The starting design is an antibody Fv set against a bacterial protein annotated as an addiction module antitoxin. Its heavy-chain loops lie on the target's helices, while light-chain CDR-L1 runs along a strand.

Starting design: VH: EVQLVQSGAEVKKPGASVKVSCKASGYTFTNYAIHWVRQAPGQGLEWIGGIILLDGSTKYRQKFQGRVTMTADTSTSTVYMELSSLRSEDTAVYYCARPKGRGLIAGSFGGFGVWGQGTLVTVSS VL: DVQVTQSPSSLSASVGDRVTITCRSSQSARYSDDSYILSWYLHKPGKAPQLLIYEADDRASGVPDRFSGSGSGTDFTLTISSLQPEDFATYYCMQQWGFTATFGQGTKVEIK

Target: MYRLEIKKSAKKELDSLPNQIFQKIDKTIFSLKNNPYPYPQSIKLKGEYKRRLRIGDYRVVYTVDEQQKIVTIFRVRHRKNVYRND

Co-folded model of the target and the binder:
């Protein structure tokens, strides 16, 4: 379906999560290969081409390149911190 | 210390089945997948398949689909690989291996960092 | 589907030689701009395989500096800068994506 790519910083963020939330987020990100637009958990970010996926108190920021069929994961962060860095 | 310890060597006749165990220790068993790789005499390494311990889902190389079954017992931290309808070309050393990374995403990258000692399966009439 | 081809199938070398092994995949191994899902293994008879290089160019823990990986896209190289007696073995590359894995056919490094 889609190919997954993940930025090194996002991989590090994912790998640092407590096991309980890690398993949930890991599985949900992996499922983006089949459906990069899960409703209503994913929304398009205002003023950007990026999307945000909500999983409990965590947010995953990613892009979808429909021409190349690539999903790229940019950030995995607690909702308090997701908007601090670009 | 992270370890994978496999069951002992097996000798089987064509048409039989073999079940190889792989006992994991030193880490949280359900955080990682377990893959199986074999090497027949004079041949290279061949990936057979793997099991995701979190939900028990499996993926097998197409060549083995219908003959291989991978299962796990979380209470003993043990993965099993069963290969049925054995042929002489199934004679090989069978290895279990754990990815370097945990989960589905990190477990798909980083290669296989921990290996079992191998189990020789001999299929002969 | 994914095919992984190593070159050469075997080579003879002396202690101290620089050894280069190539791996070519039928599909891109890229998973980010600067990272690839390709790994290298060392395998000796009677022993389990040993991870040497992961993500194309990262050395695994405890692997000596003489081992290095490089490459991008579909073409990758393992280099041993100065071959040591313990390095005579068979080497495999492996591409992994979508949980599945494919090994190259192997490269046997023999003493000259």
């Amino acid at each position: 379906m889609y190919r997954l790519e993940i930025k090194k910083s996002a991989k590090k963020e994912l790998d640092s999560l407590p096991n309980q939330i890690f398993q949930k987020i890991d599985k949900t990100i992996f499922s983006l290969k089949n459906n990069p637009y899960p409703y209503p958990q994913s929304i398009k970010l205002k003023g950007e081409y990026k999307r945000r996926l909500r999983i409990g108190d965590y947010r995953v920021v990613y892009t979808v390149d429909e021409q190349q069929k690539i999903v790229t994961i940019f950030r995995v962060r607690h909702r308090k911190n997701v908007y601090r860095n670009d | 210390e992270v370890q994978l310890v496999q069951s002992g060597a097996e000798v089987k006749k064509p048409g039989a089945s073999v079940k190889v165990s792989c006992k994991a220790s030193g880490y949280t068993f359900t955080n990682y997948a377990i893959h199986w790789v074999r090497q027949a005499p004079g041949q290279g390494l061949e990936w057979i398949g793997g099991i995701i311990l979190l939900d028990g889902s499996t993926k097998y190389r197409q060549k083995f689909q219908g003959r291989v079954t991978m299962t796990a017992d979380t209470s003993t931290s043990t993965v099993y690989m069963e290969l049925s309808s054995l042929r002489s070309e199934d004679t090989a050393v069978y290895y279990c291996a754990r990815p370097k990374g945990r989960g589905l995403i990190a477990g798909s990258f980083g290669g296989f960092g921990v290996w079992g000692q191998g189990t020789l399966v001999t299929v002969s009439s | 589907d994914v095919q992984v081809t190593q070159s050469p199938s075997s080579l003879s070398a002396s202690v101290g030689d620089r050894v280069t092994i190539t791996c070519r995949s039928s599909q891109s191994a890229r998973y980010s701009d600067d990272s690839y899902i390709l790994s290298w293994y060392l395998h000796k008879p009677g022993k389990a395989p040993q991870l040497l290089i992961y993500e194309a160019d990262d050395r695994a823990s405890g692997v000596p500096d003489r081992f290095s990986g490089s490459g991008s896209g579909t073409d990758f190289t393992l280099t041993i800068s100065s071959l040591q007696p313990e390095d005579f073995a068979t080497y495999y590359c492996m591409q992994q994506w979508g949980f599945t894995a494919t090994f190259g056919q192997g490269t046997k490094v023999e003493i000259k």

Nothing here is measured: every structure and outcome is a prediction. Numbering is sequential along each chain, and residues not marked heavy or light belong to the target.

In CDR-H3, heavy Arg102 hydrogen-bonds to Asn19 and the backbones of Asp15 and Leu17, while heavy Ile105 nestles against Leu4, Leu14, Asp26 and Ile29. Light Tyr31 pairs backbone to backbone with Ile6, and acidic residues on both chains meet target lysines. This design is the first baseline.

How does mutating heavy asparagine 31 to aspartate, heavy leucine 104 to isoleucine and heavy alanine 106 to leucine change binding?

Result: It greatly boosts predicted binding. Where alanine only grazes the target, heavy Leu106 rests against Lys11, Leu14, Asp15 and Phe22, and heavy Arg102 gains a salt bridge to Asp15. The other two positions keep their partners. Leucine's fit to this partly hydrophobic patch plausibly helps, though no mutation is tested alone. All three enter the baseline.

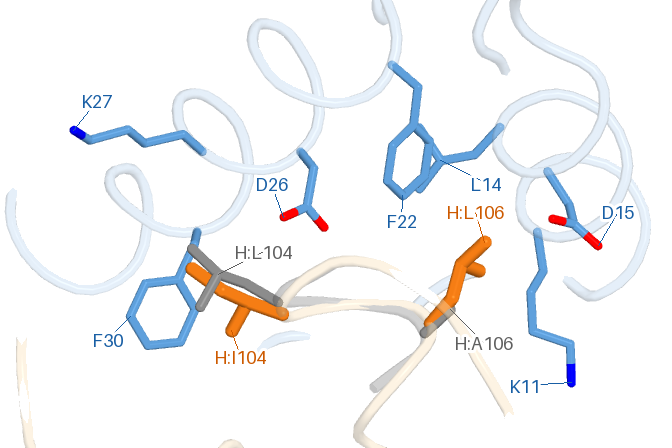
Heavy alanine 106 to leucine and leucine 104 to isoleucine, old side chains gray and new orange, with target Leu14, Phe22 and Phe30 in blue. Here and below, any dashes link polar atoms that lie close in one sampled model; some don't hold up in repeat predictions, and the text doesn't count them.

Does changing light serines 28 and 32 to asparagine and light serine 35 to glutamate leave binding intact?

Result: Yes, predicted binding is essentially untouched. Light Asn32 hydrogen-bonds to the Ile6 backbone and light Glu35 forms a salt bridge with Lys11, while light Asn28 loses a faint touch on Arg3. The new polar contacts may only repay the cost of displacing water. The baseline stands.

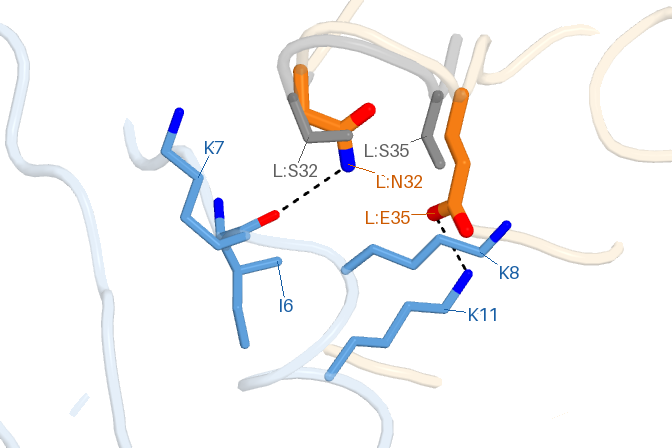
Light serine 32 to asparagine and serine 35 to glutamate, with target Ile6, Lys8 and Lys11.

With heavy arginine 102 and light serine 32 both mutated to isoleucine, does the antibody hold on as well?

Result: No, it is predicted to hold far less well. The mutant cannot be placed reliably, so its contacts are unknown. Isoleucine's side chain cannot supply arginine's hydrogen bonds or salt bridge, a likely cost.

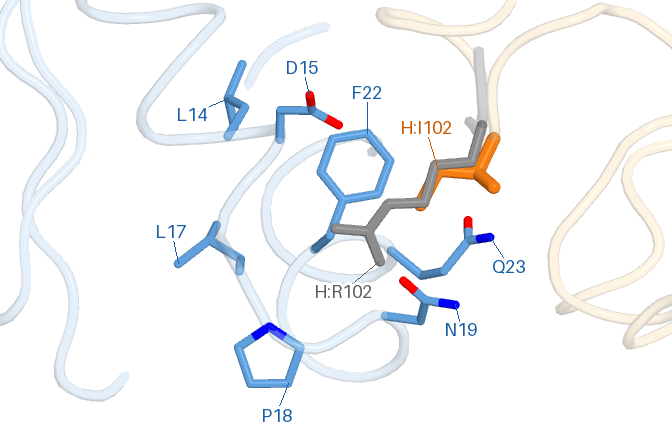
Heavy arginine 102 to isoleucine, with target Asp15, Leu17 and Asn19.

Is binding better with heavy leucine 106 to tryptophan, heavy phenylalanine 109 to tryptophan and light tyrosine 31 to leucine?

Result: No, it is predicted to be far worse. The antibody shifts, and heavy Trp106 meets Lys33 instead of the Leu14 patch. Heavy Trp109 keeps Lys11 but loses Ile6, and light Leu31 loses the backbone pairing. The two larger rings may not fit the original arrangement.

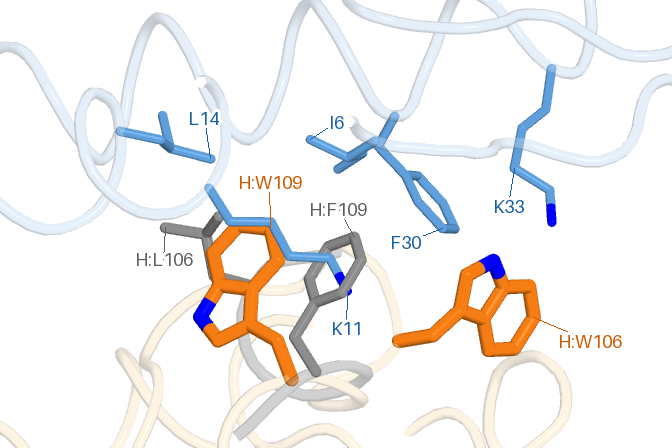
Heavy leucine 106 and phenylalanine 109 to tryptophan, with target Ile6, Lys11 and Lys33, the old binder overlaid on the new pose.

What happens with heavy isoleucine 104 to glycine, heavy phenylalanine 109 to arginine and light tryptophan 97 to arginine?

Result: Predicted binding falls sharply, and no dependable arrangement emerges. The side chains that cover Phe30 and Ile6 from heavy 104 and 109 are gone, and added positive charge probably suits this lysine-rich surface poorly.

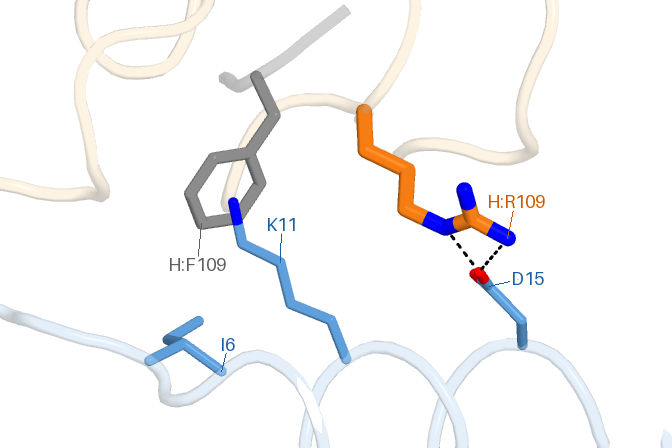
Heavy phenylalanine 109 to arginine, with target Ile6, Lys11 and Asp15.

After mutating heavy phenylalanine 109 to tyrosine and light glycine 98 to serine, does binding go down?

Result: No, it is predicted to stay level. Tyrosine preserves the ring's contact with Ile6 and Lys11. Light Ser98 adds a hydrogen bond to Lys33 without evident benefit, and neither mutation is kept.

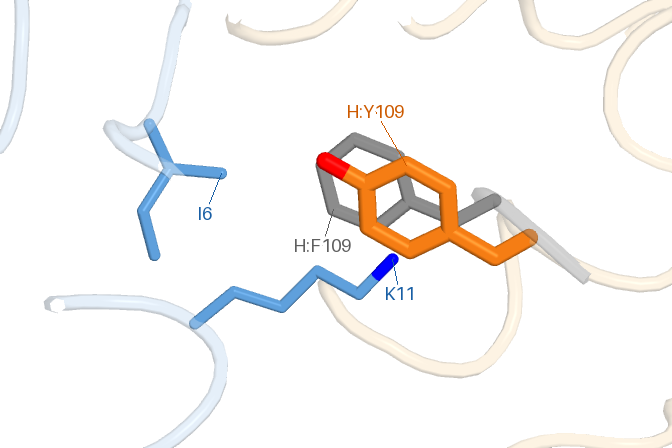
Heavy phenylalanine 109 to tyrosine, with target Ile6 and Lys11.

How do heavy glycine 103 to arginine and heavy leucine 106 to methionine change binding?

Result: They severely erode predicted binding, leaving no trustworthy structure to explain why. Heavy Gly103 lies close to Phe22, Gln23 and Asp26, so a long side chain might crowd that spot or distort the loop.

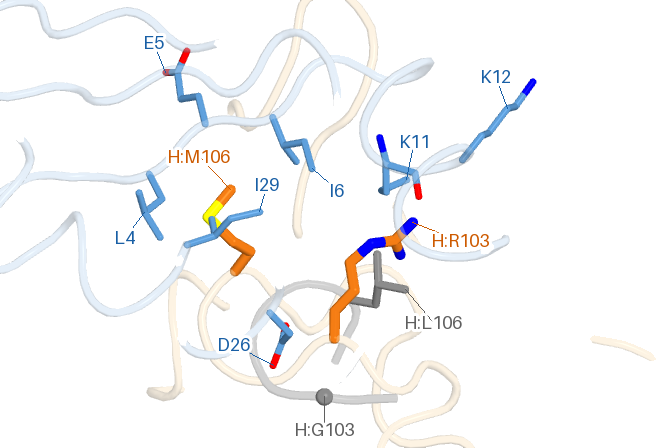
Heavy glycine 103 to arginine and leucine 106 to methionine, overlaid on the earlier pose, with target Ile6, Lys11 and Asp26.

Do heavy aspartate 31 to valine and heavy arginine 102 to leucine leave binding intact?

Result: No, they greatly impair predicted binding. Heavy Val31, in CDR-H1, touches Asn19 and Gln23 without hydrogen bonding, heavy Leu102 retains only Phe22, and heavy Ile105 loses Leu14. Nonpolar contact seems a poor substitute for the polar network around Asn19.

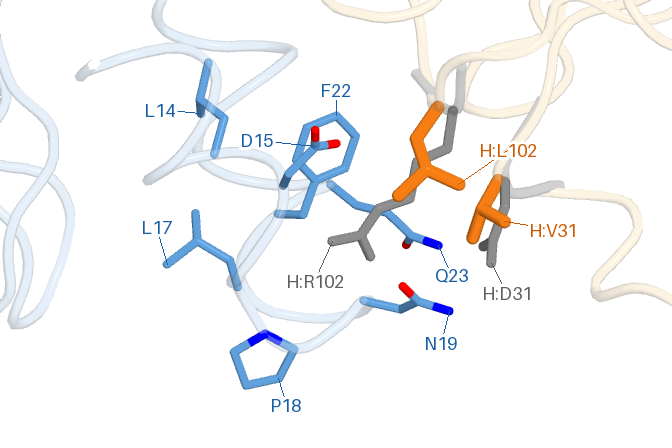
Heavy arginine 102 to leucine and aspartate 31 to valine, with target Asp15, Asn19, Phe22 and Gln23.

With heavy isoleucine 104 to proline and heavy phenylalanine 109 to tyrosine, does the antibody hold on as well?

Result: No, its modelled hold is far weaker. Proline still covers Phe30 but, lacking an amide hydrogen, loses the backbone bond to Asp26. Heavy Asp31 also loses its bond to Gln23. Heavy Tyr109 gains one to the Ile6 backbone and appears tolerated earlier, making proline the likelier cause.

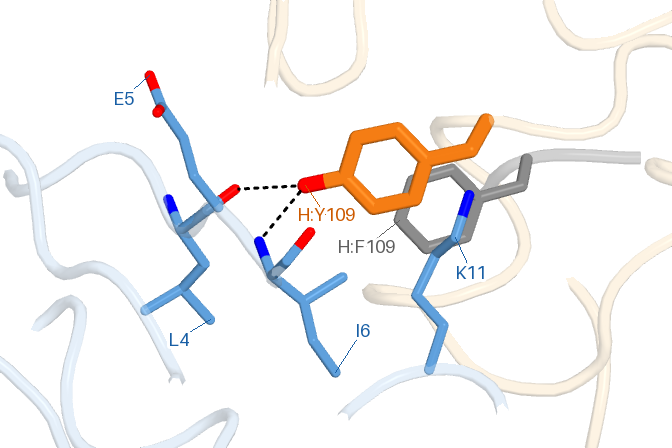
Heavy phenylalanine 109 to tyrosine, with target Leu4, Glu5, Ile6 and Lys11.

Is binding better with heavy phenylalanine 109 to tyrosine and light tyrosine 31 to histidine?

Result: No, computed binding is about the same. Heavy Tyr109 again covers Ile6 and Lys11. Light His31 trades the Ile6 pairing for a hydrogen bond to the Leu4 backbone, while heavy Ile105 picks up Ile6, perhaps compensating. The baseline is unchanged.

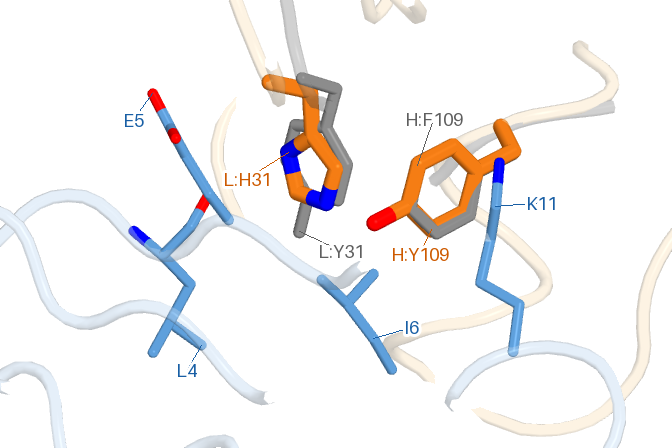
Light tyrosine 31 to histidine and heavy phenylalanine 109 to tyrosine, with target Leu4, Ile6 and Lys11.

What happens with heavy leucine 54 to asparagine and heavy leucine 106 to tryptophan?

Result: Predicted binding drops steeply. Heavy Asn54, in CDR-H2, only brushes Gln23, where leucine rests against it. Heavy Trp106 reaches Ile6 and hydrogen-bonds to Asp15 but leaves Leu14 and Phe22. Heavy Arg102 loses its salt bridge, and heavy Ile105 loses Leu14. Tryptophan again looks too bulky.

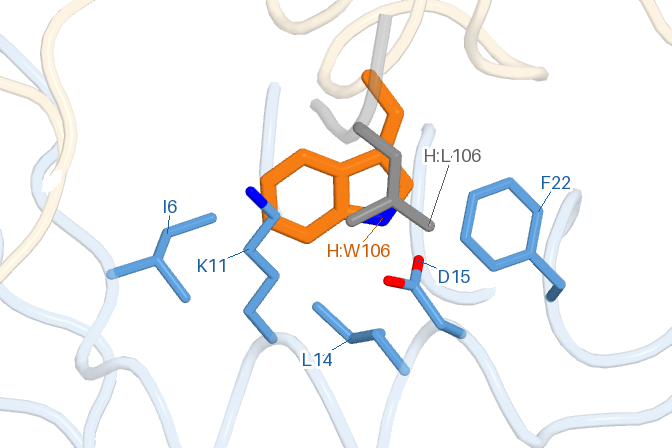
Heavy leucine 106 to tryptophan, with target Leu14, Asp15 and Phe22.

After mutating light tryptophan 97 to leucine and light glycine 98 to aspartate, does binding go down?

Result: No, it is predicted to go up instead. Neither CDR-L3 position steadily touches the target in the baseline. Light Leu97 still does not, but light Asp98 forms a salt bridge with Lys33. That pairing may help, though the two effects are not separated. Both mutations join the baseline.

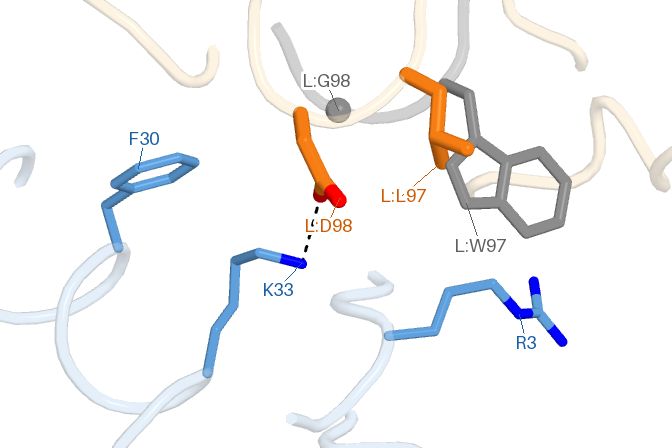
Light glycine 98 to aspartate and tryptophan 97 to leucine, with target Arg3, Phe30 and Lys33.

How do heavy aspartate 31 to histidine and heavy arginine 102 to tyrosine change binding?

Result: They strongly erode predicted binding. Heavy His31 bonds to Gln23 but loses Asn19, and heavy Tyr102 keeps only Phe22. Even polar rings apparently cannot rebuild the network.

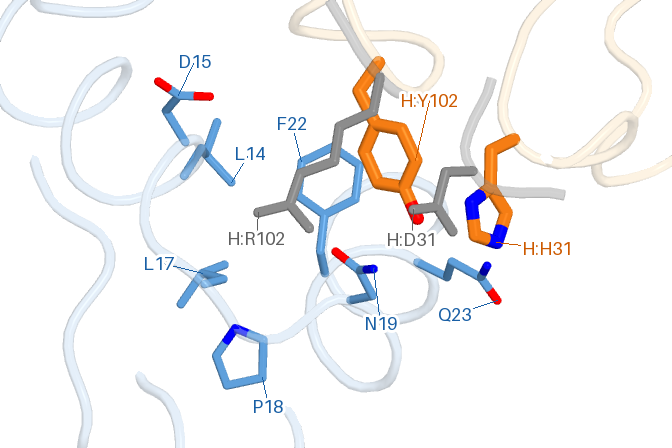
Heavy arginine 102 to tyrosine and aspartate 31 to histidine, with target Asp15, Asn19, Phe22 and Gln23.

Do heavy isoleucine 104 to valine and light aspartate 33 to phenylalanine leave binding intact?

Result: No, they impair predicted binding. Valine keeps Asp26 and Phe30, but light Phe33 gives up the Lys7 salt bridge, and light Arg30 loses its backbone bond to Arg3. The losses along the strand are the likelier explanation.

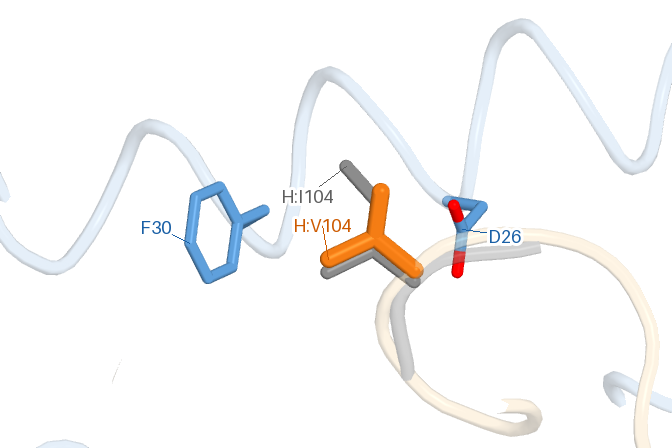
Heavy isoleucine 104 to valine, with target Asp26 and Phe30.

With heavy isoleucine 104 to phenylalanine, heavy leucine 106 to methionine and light arginine 30 to tyrosine, does the antibody hold on as well?

Result: No, it is expected to hold far less well. Heavy Phe104 adds contact with Lys27, but heavy Met106 loses Asp15. Light Tyr30 forfeits the Glu5 salt bridge and the bond to Arg3. Any of the three could contribute.

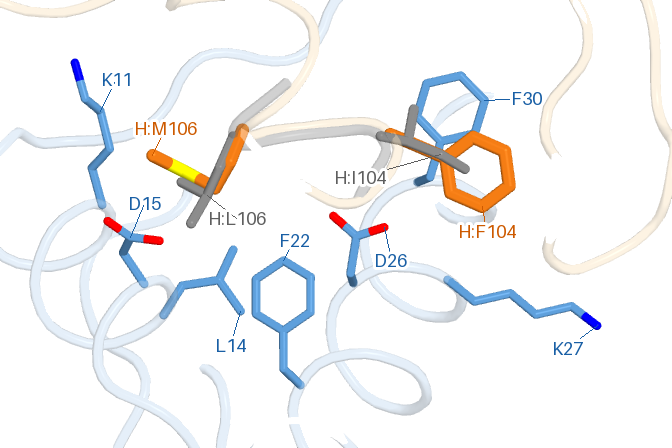
Heavy leucine 106 to methionine and isoleucine 104 to phenylalanine, with target Asp15, Phe22, Lys27 and Phe30.

The best design carries heavy Asp31, Ile104 and Leu106 with light Leu97 and Asp98. It is predicted to bind far better than the start, with moderate confidence in its modelled interface.

Final design: VH: EVQLVQSGAEVKKPGASVKVSCKASGYTFTDYAIHWVRQAPGQGLEWIGGIILLDGSTKYRQKFQGRVTMTADTSTSTVYMELSSLRSEDTAVYYCARPKGRGIILGSFGGFGVWGQGTLVTVSS VL: DVQVTQSPSSLSASVGDRVTITCRSSQSARYSDDSYILSWYLHKPGKAPQLLIYEADDRASGVPDRFSGSGSGTDFTLTISSLQPEDFATYYCMQQLDFTATFGQGTKVEIK

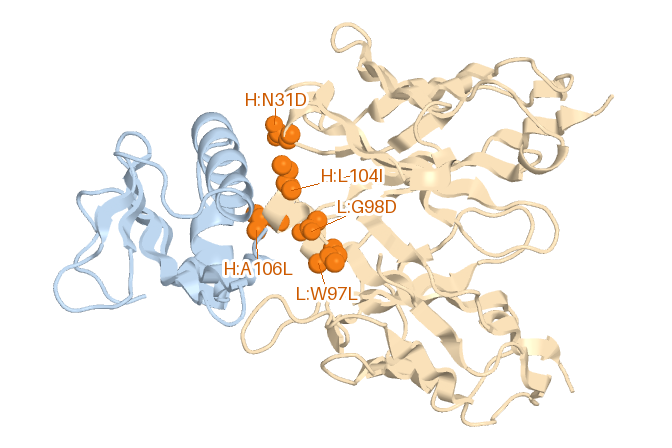
The final complex, target pale blue and antibody pale orange, with side chains that differ from the start as orange spheres.

The predictions favor a CDR-H3 with arginine at heavy 102 for Asp15 and Asn19, and medium-sized aliphatic residues at heavy 104 to 106 for Leu14, Phe22 and Phe30, their backbone free to bond with Asp26. Heavy 109 accepts phenylalanine or tyrosine over Ile6, and light 31 tyrosine or histidine along the strand.

Around this core they favor heavy Asp31 bonding to Asn19, and complementary charges: heavy Asp55 for Lys27, light Arg30 for Glu5, and light Asp33, Asp34, Glu55 and Asp98 for the target's Lys7, Lys8, Lys11 and Lys33, respectively. Judging from combined mutations, they disfavor replacing heavy Arg102, arginine at heavy 103 or 109, glycine or proline at heavy 104, tryptophan or methionine at heavy 106, and breaking the CDR-L1 salt bridges.